# A nanobody against a DUF2087 domain

A glutamate sits between a tyrosine and an arginine on one strand of the target, a DUF2087 domain-containing protein from Dermacoccaceae. Its negative charge stands out among the arginines of a site made of short strands and adjoining loops.

Target sequence: MTTPLERIVRREPRLATFVHDGRLTRIPRRPAVAAKLYAATAAELTPEVTMSETEINNLLRPIWSDVSTLRRALVDHGHLRRSADGSRYERSDSTGG

Starting nanobody: QVQLQESGGGLVQPGGSLRLSCAASGSTSDISTMGWYRQAPGKQRELVAAILIGGSTNYADSVKGRFTISRDNAKNTVYLQMNSLKPEDTAVYYCTARRFFATSKYWGQGTQVTVSS

Computed backbone of the complex, before any changes:
Amino acid sequence: MTTPLERIVRREPRLATFVHDGRLTRIPRRPAVAAKLYAATAAELTPEVTMSETEINNLLRPIWSDVSTLRRALVDHGHLRRSADGSRYERSDSTGG
Amino acid sequence: QVQLQESGGGLVQPGGSLRLSCAASGSTSDISTMGWYRQAPGKQRELVAAILIGGSTNYADSVKGRFTISRDNAKNTVYLQMNSLKPEDTAVYYCTARRFFATSKYWGQGTQVTVSS
Repeated sequence: MTTPLERIVRREPRLATFVHDGRLTRIPRRPAVAAKLYAATAAELTPEVTMSETEINNLLRPIWSDVSTLRRALVDHGHLRRSADGSRYERSDSTGG
Repeated sequence: QVQLQESGGGLVQPGGSLRLSCAASGSTSDISTMGWYRQAPGKQRELVAAILIGGSTNYADSVKGRFTISRDNAKNTVYLQMNSLKPEDTAVYYCTARRFFATSKYWGQGTQVTVSS
């Protein structure tokens, strides 16, 4: 059984240097590397599924302990879309133009 | 309101190829996903392929390696390239589109694909 973080690193081997003891030790400081973390994380989310904030937080928690920061980054990078009332999230591949 | 117009279906021999097209018109700015479903006689409608606005794809196991979905966002058009067709691919193929956060999909009227010798 593979963990979400193990699959993320398999998709992006460069991220291995940020993983220690099965945990992500920090968000990469270089924007290009951080962007790859966010894209690989988004690939773990089921397409076409609408999620509550609690549901998305539970999916992200195994990856990074500061789930709200990671969730916001996924929205900011176009990997998640937040509904107009703020209560729902969906996977989006809509990277800003 | 979104309208979906399929084209490209037809009769083809086993091992042949077809390319389906589906153009979306109307209020298309919030479409998150387009895709193809199929329904063979006496069977339930099943997903064939879907593509998100940014290009991520999903395929039914039965078509992986043979079918390719693609999308032209400027034309609001989705394509299904079907290679190595088999008799079991015979079905009505329906184009679909889904808005972000929607509970239902828009459906085309369907196009017949028949694979027989």

Residues are numbered sequentially along each chain, not by an antibody scheme. All structures and effects on binding were computed, not measured. Each design made replacements in the binder and was compared with the working design, the best so far.

## R98->N/F100->Y

In the binder's CDR3, R98 formed a salt bridge with that glutamate, target E90, and a hydrogen bond with target T50. F100 lay against target R81 and S92. The change was predicted to hurt binding severely. No reliable pose emerged, but asparagine, short and uncharged, could not have preserved the salt bridge.

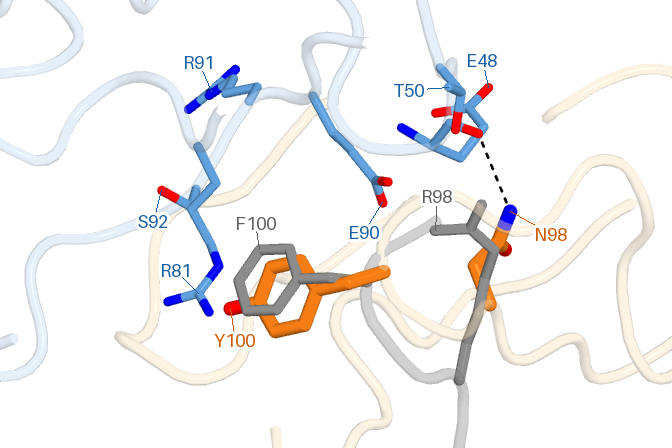
R98->N/F100->Y near target T50, R81, E90 and S92, with old side chains gray, new ones orange and target residues blue. Here and below, any dashes link polar atoms that lie close in one sampled model; the text follows the consensus of the predictions, so the two can differ.

## R98->S/F101->H

Beside the bridging R98, binder F101 nestled among target T50, R81, R82, S83, R88, Y89 and E90, its backbone hydrogen-bonded to E90. These replacements likely disfavored complex formation strongly. The pose was uncertain, though losing the charge and making the ring smaller and more polar could both have contributed.

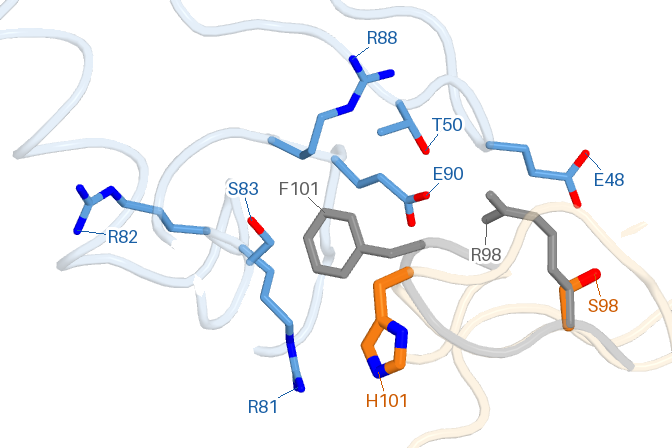
R98->S/F101->H laid onto the earlier pose, near target T50, R81, R88 and E90.

## F100->L/F101->L

Both CDR3 rings touched target R81, with F101 reaching across the strands. The leucine pair was predicted to be detrimental to binding. No dependable placement was found. Leucine remains hydrophobic, so flat aromatic faces, which pack well against arginines, may have mattered.

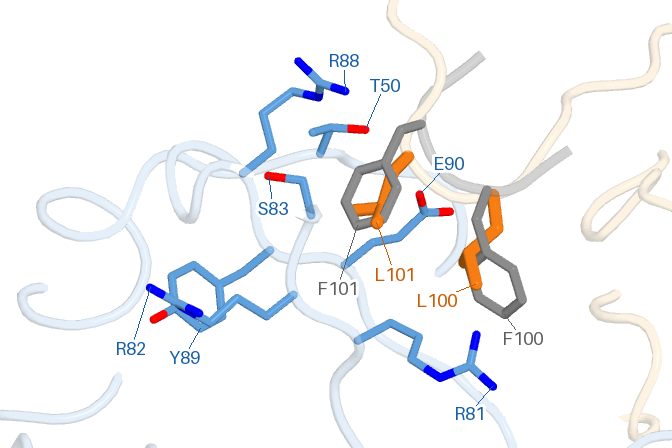
F100->L/F101->L near target R81, R82, R88 and E90.

## T57->A/N58->L

Neither CDR2 residue had a steady contact with the target. Predicted affinity increased, and this became the working design. L58 now packed on target P47, a natural nonpolar partner, while A57 stayed clear. Elsewhere, binder L52 reached target R91, F100 reached E90, and K105 formed a salt bridge with E48, so the benefit may have been distributed.

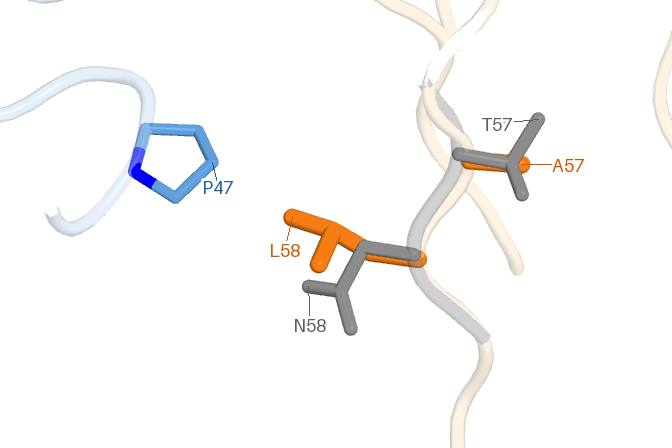
T57->A/N58->L near target P47.

## L52->F/F100->Y

L52 in CDR2 touched target P47, R91 and D93, and F100 touched R81, E90 and S92. The pair favored binding in the prediction and was carried forward. F52 added target S92, while Y100 kept the same neighbors. Binder G55 gained a backbone hydrogen bond to target D93, and S56 packed against it, suggesting a closer fit around that loop.

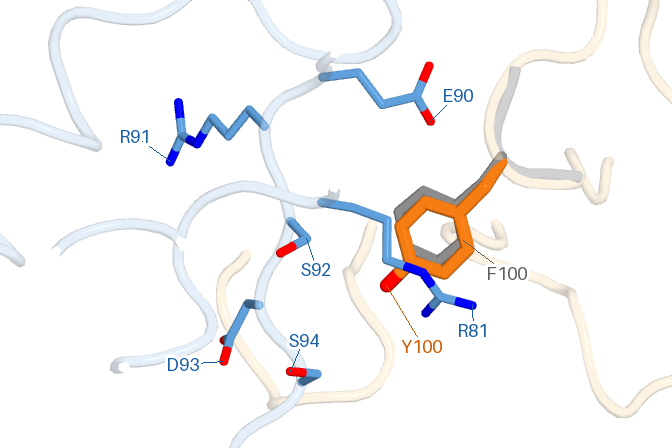
F100->Y near target R81, E90 and S92.

## D30->G/F52->L

D30 in CDR1 formed a salt bridge with target R81, and F52 covered P47 and R91 through D93. Binding was predicted to remain about the same, so the working design stood. L52 kept those contacts, while G30 made none. Binder T33 lost its hydrogen bond to target E48, Y100 gained one to S92, and G54 altered its bonding to D93. The salt bridge appeared dispensable.

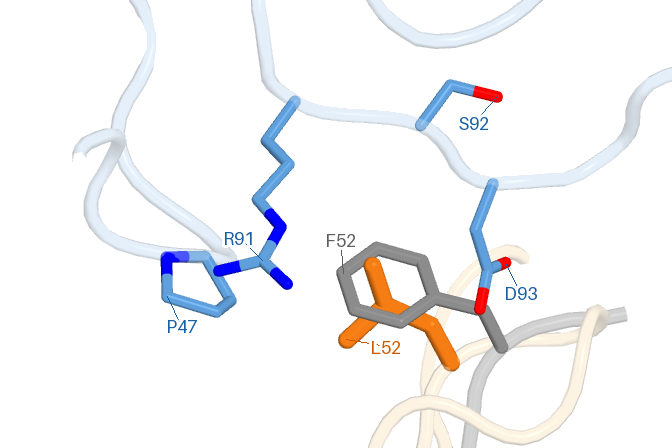
F52->L near target P47, R91, S92 and D93.

## F52->M/G54->S

F52 rested on target P47 and R91 through D93, while G54 bonded to D93 backbone to backbone. The change greatly hurt predicted binding. M52 lost target S92. S54 hydrogen-bonded to D93, but binder G55 and S56 lost their bonds to it. The new bond probably could not make up for the disrupted network.

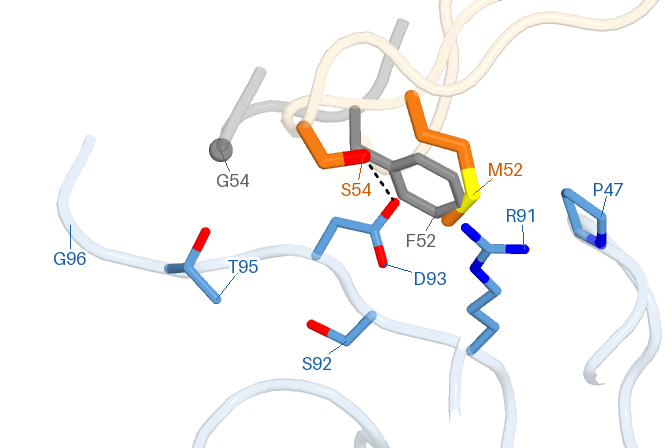
F52->M/G54->S near target P47, R91, S92 and D93.

## G54->A/R98->I

G54 held the backbone of target D93, and R98 lay against E48 while pairing with E90. The replacements likely disfavored the complex by a wide margin. Without a trustworthy pose, suspicion fell on isoleucine, which offered the two glutamates no countercharge.

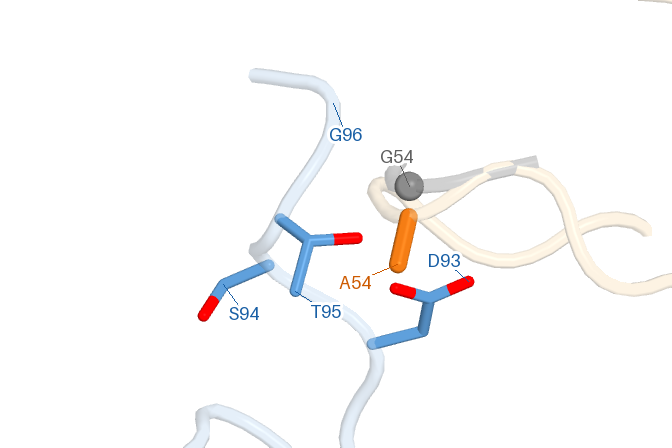
G54->A laid onto the earlier pose, near target D93 and S94.

## T33->M/G55->D/F101->D

T33 in CDR1 hydrogen-bonded to target E48, G55 bonded to D93, and F101 packed across the strands. The combination was predicted to be highly detrimental. Its geometry was unresolved. The new aspartates may have been repelled by target D93 and E90, and the broad packing surface of F101 was gone.

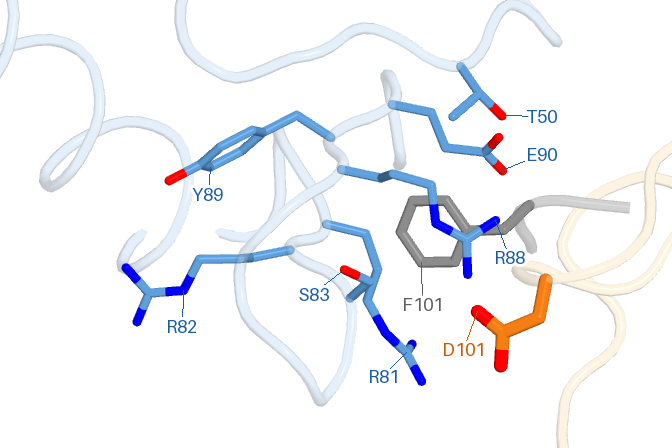
F101->D laid onto the earlier pose, near target R81, R82, R88 and E90.

## S56->R/K105->H

S56 gripped target D93 through both backbone and hydroxyl, and K105 in CDR3 paired with E48. Predicted affinity fell sharply, and no convincing pose remained. Despite its complementary charge, arginine may have been too long to substitute for serine, while mostly neutral histidine would poorly replace lysine.

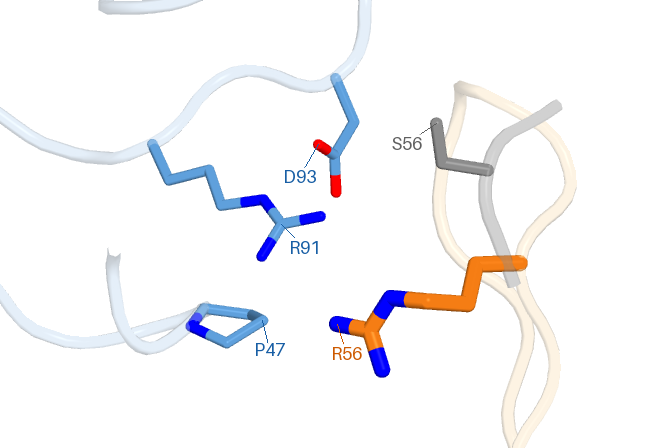
S56->R near target P47, R91 and D93.

## S32->I/R99->I

S32 in CDR1 and R99 in CDR3 only grazed target E90. The isoleucines strongly disfavored binding in the prediction. The binder could not be placed reliably, and such faint original contacts did not explain the loss. Altered loop shape was one possibility.

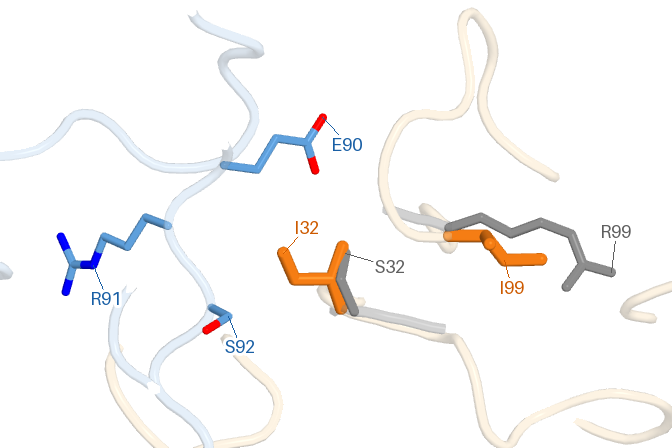
S32->I/R99->I near target E90, R91 and S92.

## A50->L/G54->A/Y100->F

A50 in CDR2 had no steady partner, G54 bonded to the backbone of target D93, and Y100 touched R81, E90 and S92. This design was predicted to strengthen binding and became the working design. L50 reached target P47 and E48, A54 kept the backbone bond while packing on D93 and S94, and F100 retained the tyrosine's contacts. The added packing plausibly helped. Alanine's acceptance here also pointed to R98->I as the problem in the earlier pair.

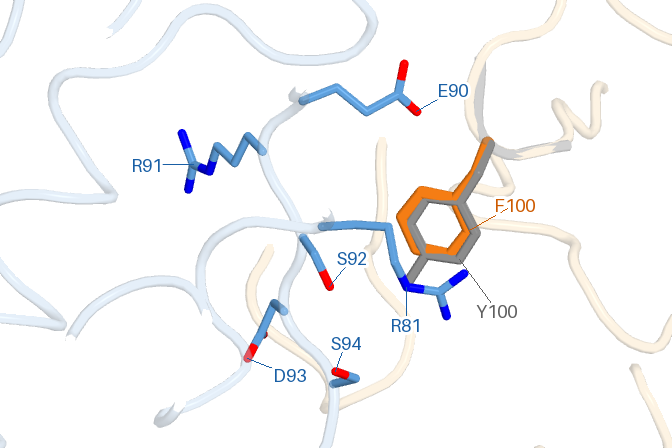
Y100->F near target R81, E90 and S92.

## T33->H/S56->H/F100->T

T33 bonded to target E48, S56 bonded to D93, and F100 lay on R81, E90 and S92. The change was predicted to hurt binding badly. No credible pose was obtained. Histidines may have crowded places suited to small hydroxyl residues, while threonine offered far less surface than a ring.

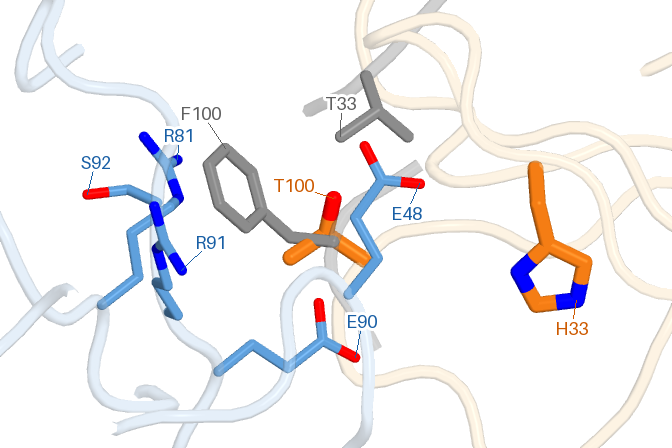
T33->H/F100->T near target E48, R81, E90 and S92.

## G55->R/F101->M

G55 now only brushed target D93, whereas F101 still spanned the strands. The pair likely disfavored complex formation heavily. R55 scarcely engaged D93. M101 kept the backbone bond to target E90 but lost R81 and R82, and binder F100 lost target S92. Although R98 gained a bond to the backbone of target E48, a flexible chain seemed a poor substitute for the ring.

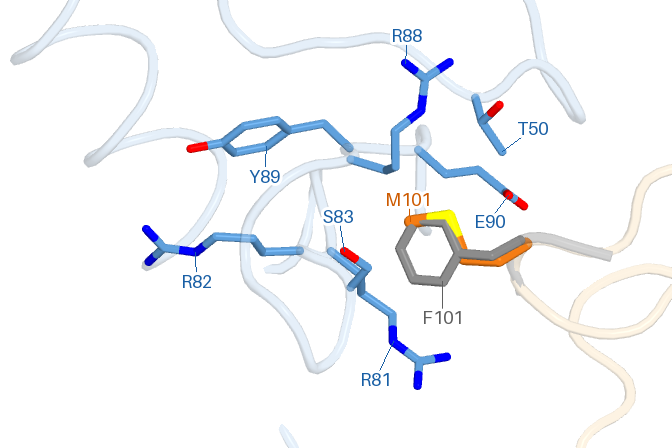
F101->M near target R81, R82, R88 and E90.

## A54->L/L58->S

A54 bonded to target D93 and packed on D93 and S94, while L58 touched P47. The pair was likely neutral for binding and was not retained. L54 kept the packing and a backbone hydrogen bond, but S58 lost P47. Either both effects were small or they offset each other.

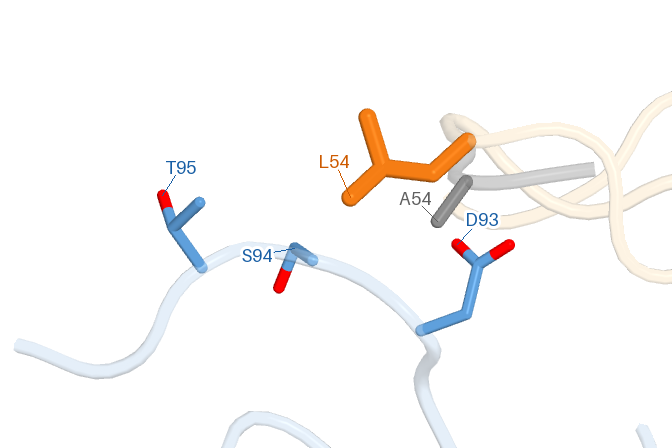
A54->L near target D93, S94 and T95.

## D30->G/F52->L in the L50/A54/F100 background

By now D30 had no steady contact, while F52 still covered target P47 and R91 through D93. Predicted affinity increased, and both replacements were kept. G30 touched nothing and L52 had the same partners as F52, so the contacts did not explain the gain. The pair's earlier neutrality suggested that its effect depended on the surrounding residues.

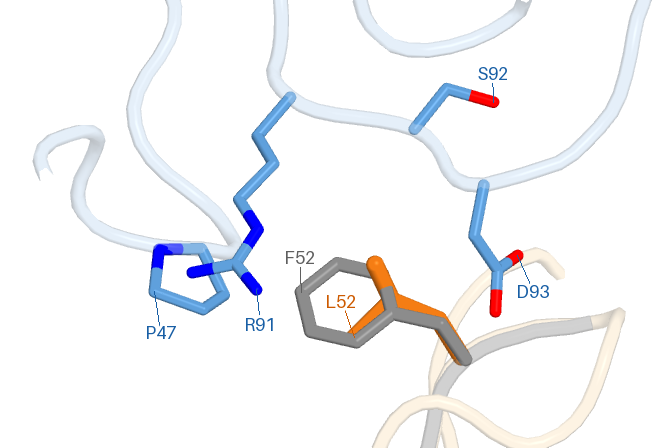
F52->L near target P47, R91, S92 and D93.

## I53->H/A54->R/K105->Y

In CDR2, I53 and A54 bonded to target D93 through their backbones, with I53 also touching S94. K105 paired with target E48. The replacements markedly disfavored predicted binding. H53 bonded to target E48 instead, R54 held D93 and reached T95, and Y105 lost the salt bridge. Binder T33, L52 and R98 also lost contacts with target E48, S92 and T50, respectively, though R98 gained a bond to E48's backbone. The interface had apparently shifted.

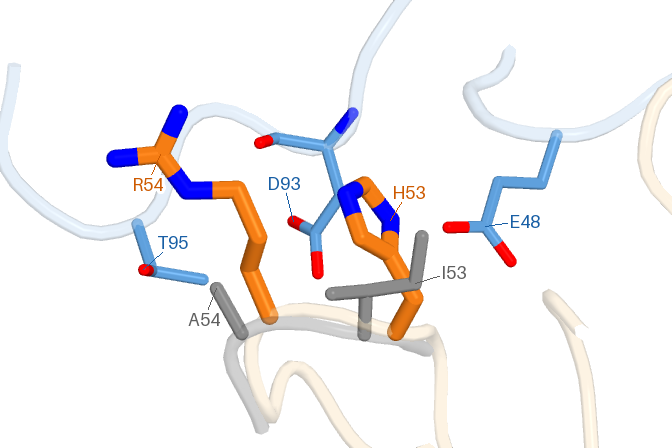
I53->H/A54->R near target E48, D93 and T95, with the old binder laid onto the new pose.

## L52->N/I53->H

L52 packed from target P47 across to D93, and I53 bonded to D93 and touched S94. Binding was predicted to weaken greatly, with no well-defined pose. Two polar side chains probably stripped CDR2 of useful hydrophobic packing.

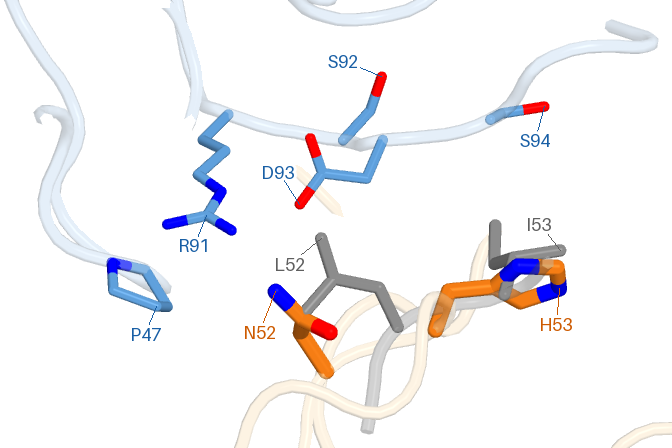
L52->N/I53->H near target P47, R91, D93 and S94.

## I53->R/F100->Y

I53 engaged target D93 and S94, and F100 lay on R81 and S92. The change was predicted to be about neutral and was not adopted. R53 kept the backbone bond to D93 but lost S94. Y100 hydrogen-bonded to target R81 and traded S92 for E90, so gains and losses may have balanced.

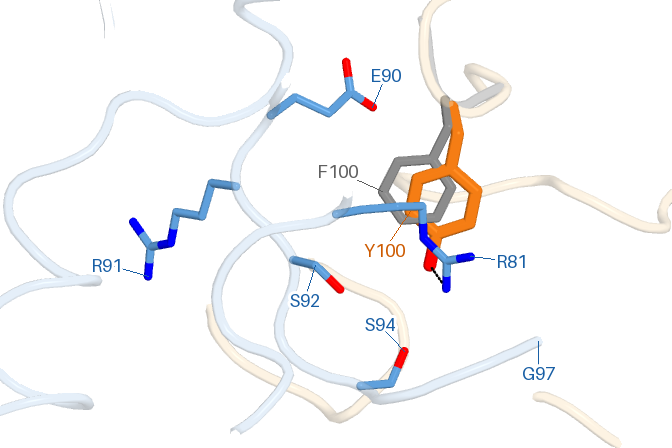
I53->R/F100->Y near target R81, E90, S92 and S94.

## The final design and the target's preferences

The best design carried D30->G/A50->L/G54->A/T57->A/N58->L. It was predicted to bind far better than the starting nanobody, with a confidently modelled interface.

Final sequence: QVQLQESGGGLVQPGGSLRLSCAASGSTSGISTMGWYRQAPGKQRELVALILIAGSALYADSVKGRFTISRDNAKNTVYLQMNSLKPEDTAVYYCTARRFFATSKYWGQGTQVTVSS

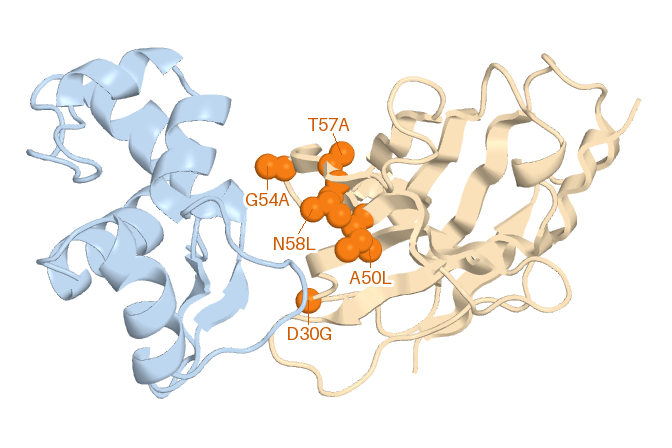
The final complex, with the target pale blue, the binder pale orange and side chains differing from the start as orange spheres.

The predictions favored aromatic and basic residues in CDR3: phenylalanine at 101 across the target's strands, phenylalanine or tyrosine at 100 against target R81, arginine at 98 for target E90, and lysine at 105 for target E48. In CDR2 they favored backbone hydrogen bonds from positions 53 through 56 to target D93, supported by a serine hydroxyl at 56. Nonpolar packing completed the fit, with leucine at 50 and 58 near target E48 and P47, leucine or phenylalanine at 52, and alanine or leucine at 54.

Because replacements always came in groups, individual assignments remain inferences. The predictions argued against removing the charge at binder 98 or 105, giving up either CDR3 ring, enlarging T33, G55 or S56, making 52 polar, or placing isoleucines at both 32 and 99.